Side-chain replacements in an antibody against a Solimonas STAS domain protein

Target, a STAS domain-containing protein from Solimonas: MSGLPEKLDLHSVPGLMPRADMLAASGTLDLSGVRQVDSAGVAFLVELQRRARRQQRDLSYTGAGERLRRLAAFFEVDTLLKLA

Starting antibody Fv, heavy and light variable domains: VH: QVQLVQSGAEVKKPGASVKVSCKASGYTFTNYNMHWVRQAPGQGLEWMGTITADDGEPNYAQKFQGRVSMTRDTSTSTVYMELSSLRYEDTAVYYCARSARDYSDPDDPTFGGYFAYWGQGTLVTVSS VL: QSVLTQPASVSGSPGQSITISCTGTSSDVIGFFPASWYQQHPGKAPKLMIYEDSERASGVSSRFSGSKSGNTASLTISGLQAEDEADYYCFSLHVIYGRVFGGGTKLTVL

Folding the sequences together gives this model.
């Protein structure tokens, strides 16, 4: 399921927040369309994992680009994010 | 049992460099990242950068980019922070602090971006 | 100003409860990253008190609790004791500055 913009960043994340519970319940989110990401984007993905945990659901991300993987490792959230 | 023991106080002149060491014991050194945090007299804490667990890749706060170098020696379980082109405002206590994230466990669900273990601090004084 | 804002000082009497706030600006997304809290007595290294917003570190008294709502993390100390007099720092990830400590709060026990 793709519900994520090409730019997942400080400008786009606030507009995604109303959909966070639905996205966290999706089971799998495809990130292959995300071409630009910053720390706010990483923060949003962390929030989805926290919401999924509260819903007692599993959430995984697919198609993560190298920039996202490096940024997640930088913030030490790479395993929390489950970037399969 | 985890211990982080830092090198002793240093007095340096403006323009010089300083290299502070942090020797770790009581855990598997390469499984955890090490961070450096400084505190100027009477001021708050300031994050400087990190060196990653197993590959030794550093990442620096933008403020220090170009002046700081972080390295590690796995054979002695020691990390180093070198700060060059010292200024008076670099006078501070420098701490090493170990990240809580255990990189040997790929299934660890915990957020590890916090510092449970700290070195004793190293005072670096920059003065003429 | 995108840094974490703490009050410069707070005070309380023995036995009271006090709360120390740590707030990002309305334009930041600090509420998405887990916060941690550190206690520092004069001349000592910081000591971890709270991690992941609300989890107490090992050996930390149940008088310390943490919470977060929106862009504000809070540290609450109940049953205030003289030994609680110290500086307190919040820490989190920040979308602009990466990793950041709050400016610190001096707690005085009167």
């Amino acid at each position: 399921m793709s519900g994520l913009p090409e730019k997942l960043d400080l400008h786009s994340v606030p507009g995604l927040m109303p959909r966070a519970d639905m996205l966290a319940a999706s089971g799998t989110l495809d990130l292959s369309g995300v071409r630009q990401v910053d720390s706010a984007g990483v923060a949003f993905l962390v929030e989805l994992q926290r919401r999924a945990r509260r819903q007692q659901r599993d959430l995984s991300y697919t198609g993560a680009g190298e920039r996202l993987r490096r940024l997640a490792a930088f913030f030490e959230v790479d395993t929390l994010l489950k970037l399969a | 049992q985890v211990q982080l023991v830092q090198s002793g106080a240093e007095v340096k002149k403006p323009g010089a460099s300083v290299k502070v060491s942090c020797k770790a014991s009581g855990y598997t050194f390469t499984n955890y990242n090490m961070h450096w945090v400084r505190q100027a007299p009477g001021q708050g804490l300031e994050w400087m950068g990190t060196i990653t667990a197993d590959d030794g890749e550093p990442n620096y706060a933008q403020k220090f980019q170009g002046r700081v170098s972080m390295t590690r020696d796995t054979s002695t379980s020691t990390v180093y922070m070198e700060l060059s082109s010292l200024r008076y405002e670099d006078t501070a206590v420098y701490y090493c602090a170990r990240s809580a994230r255990d990189y040997s466990d790929p299934d660890d669900p915990t957020f590890g971006g916090y510092f449970a273990y700290w070195g004793q601090g190293t005072l670096v004084t920059v003065s003429s | 100003q995108s840094v974490l804002t703490q009050p410069a000082s707070v005070s309380g009497s023995p036995g009271q409860s006090i709360t120390i706030s740590c707030t990002g600006t309305s334009s930041d997304v600090i509420g998405f990253f887990p916060a941690s809290w550190y206690q520092q007595h004069p001349g000592k290294a910081p000591k971890l008190m709270i991690y992941e917003d609300s989890e107490r570190a090992s050996g930390v008294s149940s008088r310390f609790s943490g919470s977060k709502s929106g862009n504000t993390a809070s540290l609450t100390i109940s049953g205030l004791q003289a030994e609680d007099e110290a500086d307190y720092y919040c820490f989190s990830l920040h979308v602009i500055y990466g990793r950041v400590f709050g400016g610190g709060t001096k707690l005085t026990v009167l």

Numbering is sequential along each chain. Antibody residues are marked heavy or light, and unmarked residues belong to the target. All structures and binding effects here were computed, so experiments might show something different.

The site was largely helical. The light chain lay against Met17, Ser39, Ala40, Ala43, Glu47 and Arg50, while the heavy chain reached Val77, Thr79 and Leu80. Both met around Phe74, Phe75 and the loop residue Glu76. Each variant was built on, and compared with, the best design so far, called the incumbent.

1. Light S27K and P34Y replaced residues that grazed Leu10 and Arg50, respectively. Predicted binding stayed about where it was. Light Tyr34 packed against Arg50 and hydrogen-bonded to it, but light Lys27 found no steady partner. Packing at Thr79 and Glu47 was lost elsewhere, perhaps cancelling any gain.

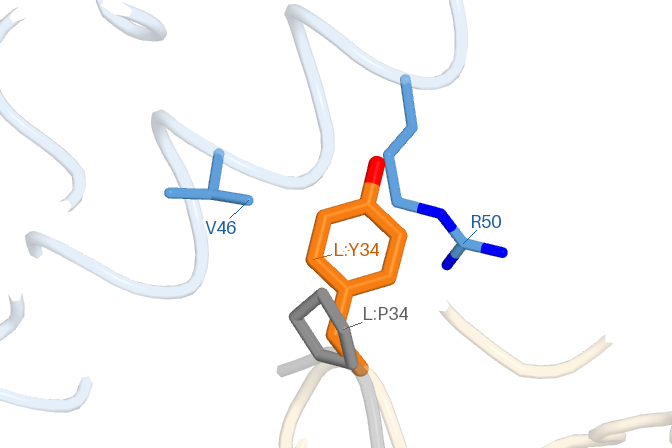
Light P34Y near Val46 and Arg50, with the old side chain gray, the new one orange and target residues blue. Dashes in these pictures mark polar contacts in a single prediction; some don't hold up in repeat predictions, and the text doesn't count them.

2. Heavy Y103R changed a tyrosine that brushed Ala73, Glu76 and Asp78, and light F33I changed a ring resting on Ala43. This variant was modelled to bind with much the same strength. Heavy Arg103 only skimmed Asp78, while light Ile33 kept the Ala43 contact, suggesting that a branched hydrophobe could serve there. New packing elsewhere accompanied the loss of the salt bridge from light Asp53 to Arg50.

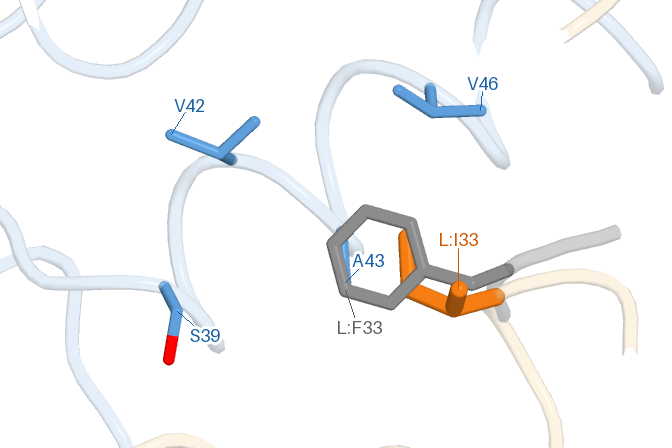
Light F33I beside Ser39, Val42, Ala43 and Val46.

3. Heavy S99L, Y103Q and F111L came with light L93P. Heavy Ser99 had hydrogen-bonded to Glu76, heavy Tyr103 had lain loosely nearby, heavy Phe111 had covered Val77 and Leu80, and light Leu93 had met Phe75. Predicted binding deteriorated, and no reliable pose emerged. Leucine cannot replace a hydroxyl's hydrogen bond, but any of the replacements could have contributed.

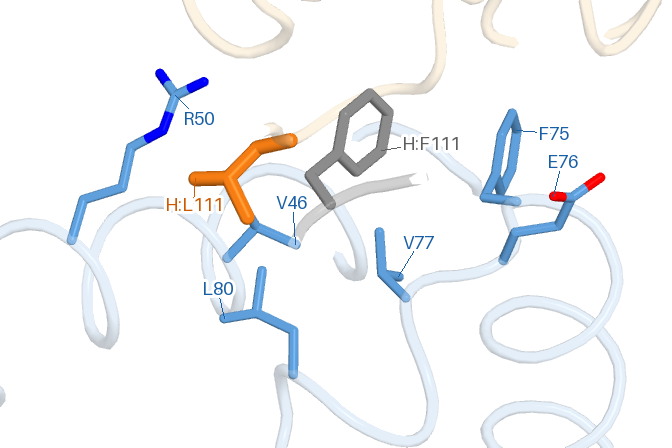
Heavy F111L among Val46, Phe75, Glu76, Val77 and Leu80.

4. Heavy F111L and light F33S removed the rings lying on Val77 and Leu80 and on Ala43. Computed affinity was lower than the incumbent's. The binding geometry was uncertain, though smaller side chains plausibly left these nonpolar surfaces less well covered.

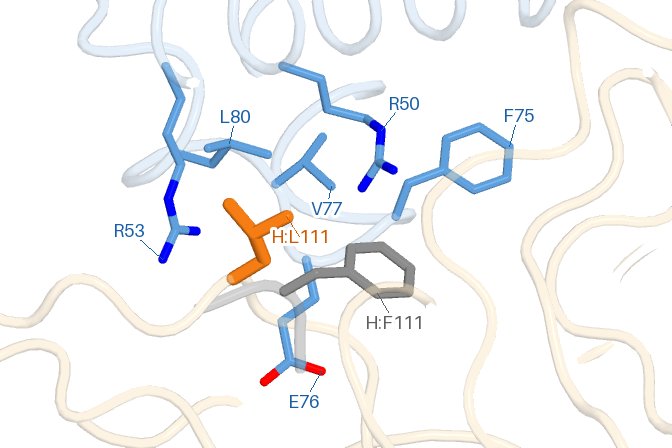
Heavy F111L near Phe75, Glu76, Val77 and Leu80.

5. Light F32R, F33S, L93Q and V95T altered residues that together covered Met17, Ser39, Ala40, Ala43, Glu47 and Phe75. The variant was predicted to bind far less strongly and could not be placed with confidence. Putting polar groups across a mostly hydrophobic patch was the likely cost.

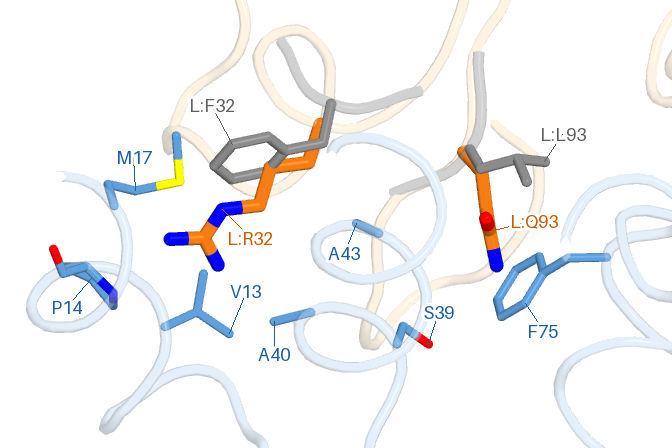
Light F32R and L93Q, laid onto the earlier design's pose, near Met17, Ser39, Ala43 and Phe75.

6. Heavy S99F and P106A joined light V29A and F33G. The old heavy residues had bonded to Glu76 and grazed Thr79, and the light ones had rested on Ala40 and Ala43. The model made this a much weaker binder than the incumbent, with no dependable pose. Losing a hydrogen-bond donor while trimming nonpolar side chains probably added up.

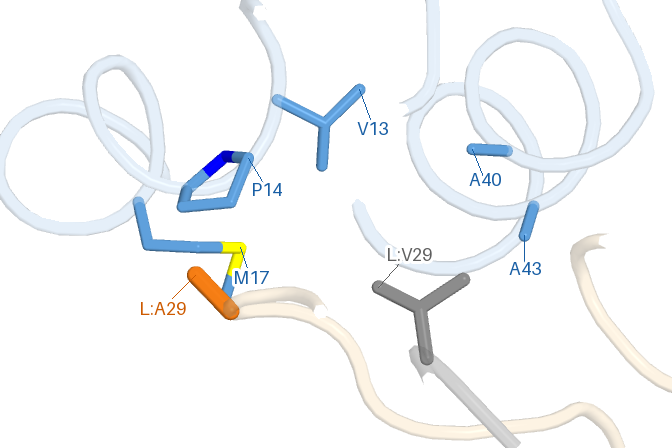
Light V29A, laid onto the earlier design's pose, near Pro14, Met17, Ala40 and Ala43.

7. Heavy G112Y enlarged a glycine just touching Glu76, and light F32K replaced a ring spanning Met17, Ala43 and Glu47. Binding was predicted to get worse, and the arrangement of the complex was unresolved. The tyrosine may have been crowded, or lysine may have covered the nonpolar surface poorly.

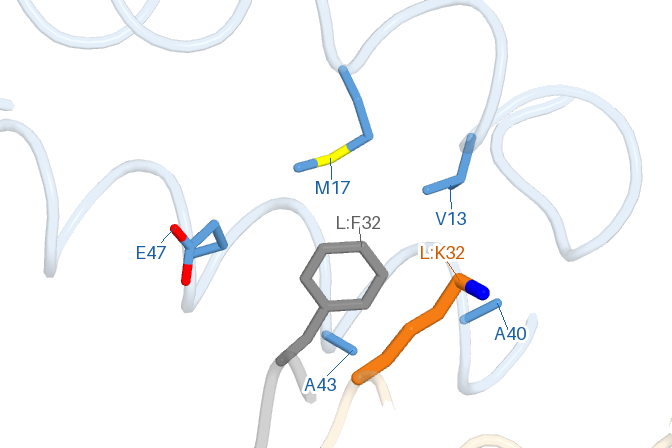
Light F32K near Met17, Ala43 and Glu47.

8. Light S27Y changed the serine skirting Leu10, and light D53L removed the acid paired with Arg50. Modelled binding strength was essentially unchanged. Light Tyr27 still only brushed Leu10, and light Leu53 had no steady contact. The salt bridge therefore seemed dispensable, although new heavy-chain contacts with Asp78 and Val46 may have compensated.

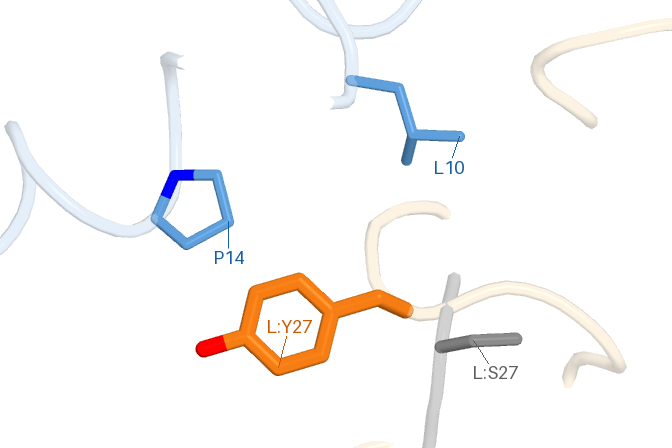
Light S27Y beside Leu10 and Pro14.

9. Heavy H35R replaced a hydrogen-bond partner of Glu76, and light F33I again changed the ring on Ala43. Predicted binding declined, leaving no trustworthy pose. Since light Ile33 had been tolerated in variant 2, suspicion fell on the arginine, whose length may have been unsuitable despite its complementary charge.

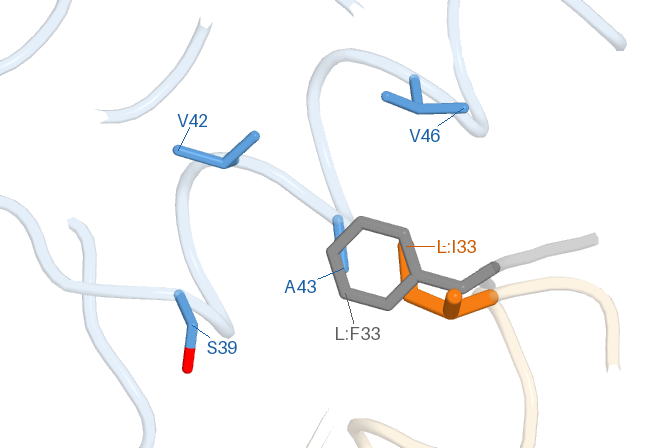
Light F33I with Ser39, Val42, Ala43 and Val46.

10. Light S27M and G98M lengthened residues at the edges of Leu10 and Phe75. Computed affinity was similar to the incumbent's. Light Met27 made no lasting contact, light Met98 merely grazed Phe75, and light Val29 left Ala40. The added bulk apparently buried little. The starting design remained the incumbent.

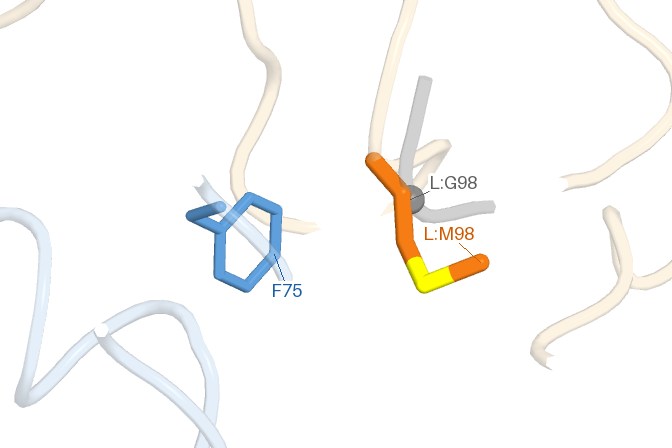
Light G98M beside Phe75.

11. Heavy N33K and D108S accompanied light P34Q and V95M. Heavy Asn33 had bonded to Glu76, and the backbone of heavy Asp108 to Thr79. Light Pro34 had skimmed Arg50, and light Val95 had sat on Ser39 and Ala40. The variant was expected to bind far less strongly. Longer side chains may have fitted badly at close contacts, but without a credible pose the cause stayed open.

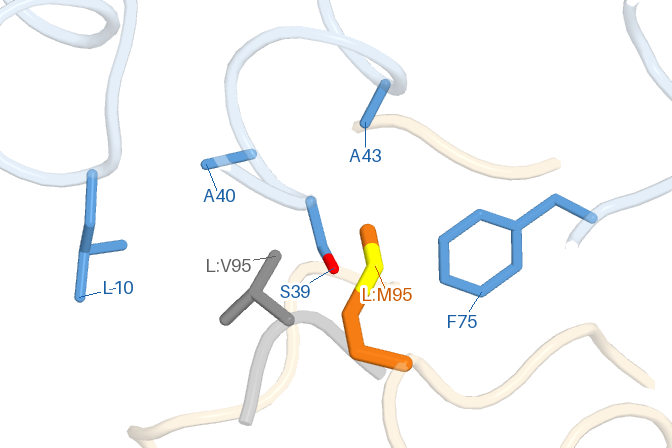
Light V95M near Leu10, Ser39, Ala40 and Phe75.

12. Heavy N33A removed a hydrogen bond to Glu76. Heavy P109L, heavy G113K and light P34V changed residues lightly touching Leu80, Glu76 and Arg50, respectively. This was a weaker predicted binder, and its placement was uncertain. Replacing prolines and a glycine could have reshaped the loops, though the contacts offered no explanation.

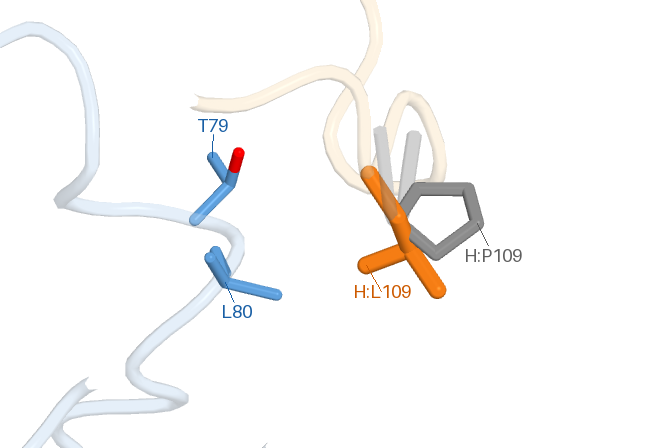
Heavy P109L, laid onto the earlier design's pose, near Thr79 and Leu80.

13. Heavy T110G changed a threonine with no steady contact, and light G98F added a ring where glycine had grazed Phe75. Predicted binding got better. Light Phe98 packed against Phe74, heavy Gly110 brushed Leu80, and heavy Gly112 gained a backbone-to-backbone hydrogen bond with Glu76. A ring may have suited this aromatic patch better than the methionine of variant 10, or glycine may have let the heavy loop settle. Both replacements were carried forward.

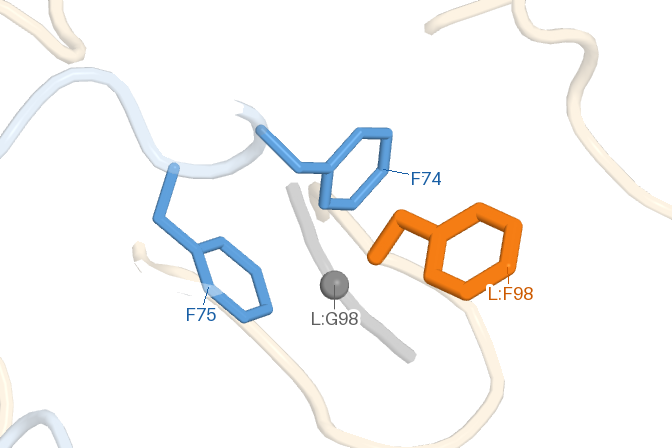
Light G98F beside Phe74 and Phe75.

14. Heavy P109R and light P34M replaced prolines that, in the new incumbent, skirted Arg53 and Leu80 and rested on Val46, respectively. The variant was modelled to bind much more strongly. Light Met34 reached both Val46 and Arg50, whereas heavy Arg109 only brushed Thr79, Leu80 and Lys82. Heavy Gly110 gained a backbone bond to Thr79, and light Val29 and Ile30 met Pro14 and Ala43, although heavy Gly112 lost its Glu76 bond and light Phe32 left Met17. Flexible nonpolar packing and loop adjustment may both have helped. This became the incumbent.

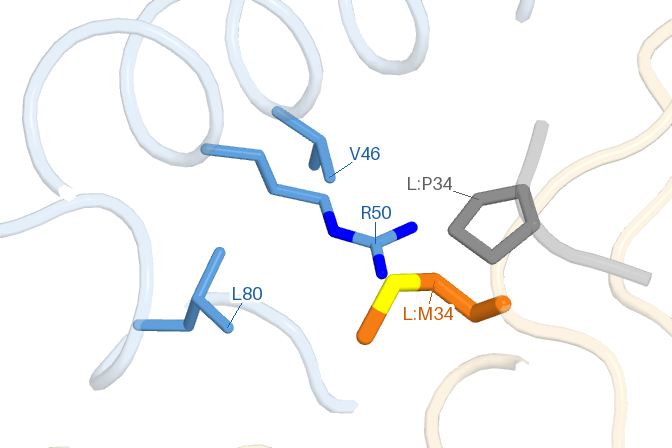
Light P34M near Val46, Arg50 and Leu80.

15. Heavy D54Y changed a residue with no steady partner. Light R99H removed an arginine that formed a salt bridge with Glu76 and bonded to the Phe74 backbone. Predicted binding deteriorated sharply. Heavy Tyr54 lay against Arg70 and Ala73, and light His99 against Phe74. Other heavy-chain contacts formed nearby, while light Met34 left Val46 and light Glu52 lost a salt bridge to Arg53. The antibody may have shifted unfavorably, but neither replacement was tested alone.

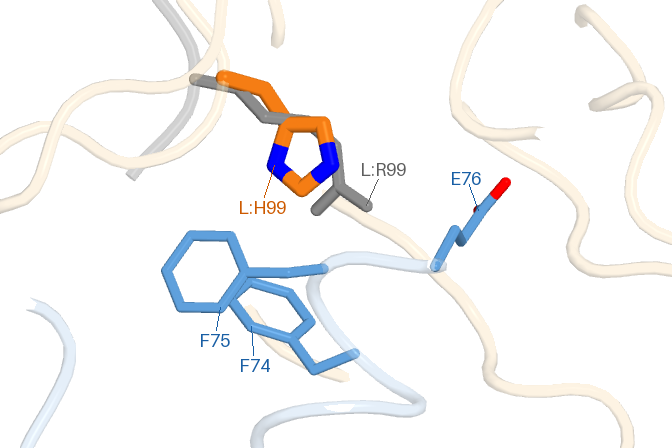
Light R99H near Phe74, Phe75 and Glu76.

16. Heavy F111G and light F33A stripped away the rings lying on Glu76 and Val77 and on Ala43 and Val46. Computed affinity was lower than the incumbent's. Heavy Gly111 only grazed Glu76, and light Ala33 only Arg50. Contacts with Thr79 and Pro14 also disappeared. As in variant 4, these positions appeared to need bulk.

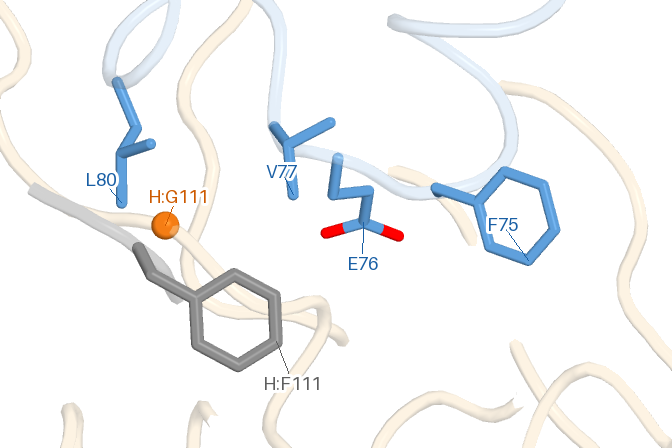
Heavy F111G near Phe75, Glu76, Val77 and Leu80.

17. Heavy N33V and light R99H replaced polar partners of Glu76, while light A35V and A57P changed residues without steady contacts. The variant was predicted to bind more strongly. Heavy Val33 packed on Glu76, light His99 lay against Phe74 and Phe75, and light Val35 and Pro57 stayed clear of the target. Heavy Tyr103 gained a hydrogen bond to Asp78, and light Ile30 reached Glu47. Better packing may have outweighed the lost polar bonds. Light His99 was thus acceptable here, which pointed to heavy Tyr54 or the different context as the trouble in variant 15. All four replacements were kept.

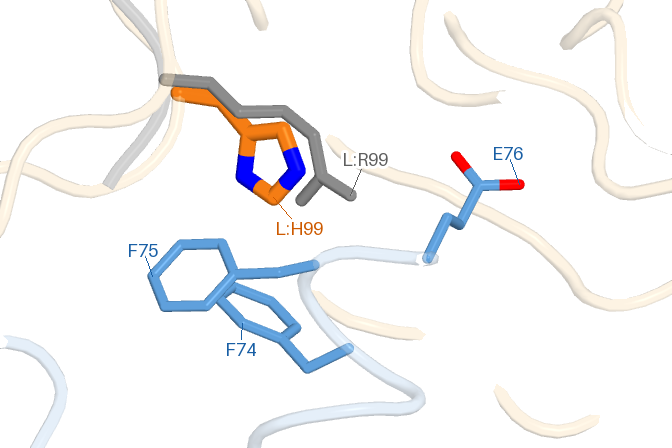
Light R99H against Phe74, Phe75 and Glu76.

Variant 17 was the best design overall, with a confidently modelled interface and predicted binding far better than the start's. It carried heavy N33V, P109R and T110G, and light P34M, A35V, A57P, G98F and R99H.

Final sequence: VH: QVQLVQSGAEVKKPGASVKVSCKASGYTFTNYVMHWVRQAPGQGLEWMGTITADDGEPNYAQKFQGRVSMTRDTSTSTVYMELSSLRYEDTAVYYCARSARDYSDPDDRGFGGYFAYWGQGTLVTVSS VL: QSVLTQPASVSGSPGQSITISCTGTSSDVIGFFMVSWYQQHPGKAPKLMIYEDSERPSGVSSRFSGSKSGNTASLTISGLQAEDEADYYCFSLHVIYFHVFGGGTKLTVL

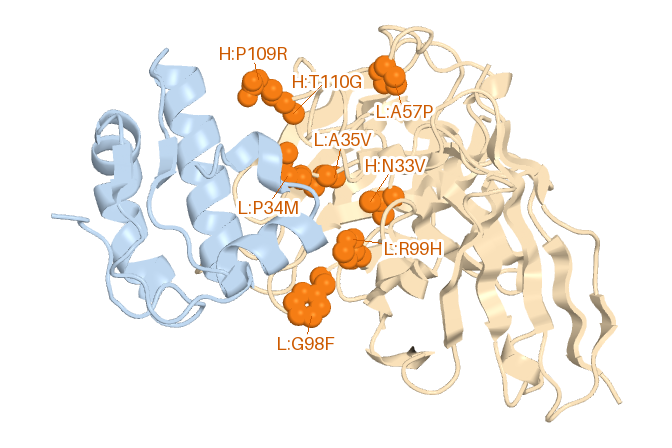
The whole final complex, with the target pale blue, the antibody pale orange and side chains differing from the start as orange spheres.

The predictions favored broad hydrophobic coverage of this target. Light Leu93, Phe98 and His99 supplied aliphatic and aromatic surfaces around Phe74 and Phe75, and light Val95 covered Ser39 and Ala40. Light Ile30, Phe33 and Met34 spread from Met17 across Ala43 and Val46 to Arg50, with isoleucine also tolerated at light 33. Heavy Phe111 provided a large ring over Glu76 and Val77.

Among polar contacts, the favored designs kept the compact donors heavy His35 and Ser99 on Glu76, and the best also had heavy Arg101 bonded to Thr79 and heavy Tyr103 to Asp78. Salt bridges to Glu76 and Arg50 appeared negotiable, and larger residues at light 27 brought no evident gain. Since replacements always came in groups, single-position lessons remain inferences. On that basis, the predictions argued against shrinking heavy Phe111, putting tiny or polar residues on the light chain's hydrophobic face, and crowding Glu76 with bulk at heavy 35, 99, 112 or 113.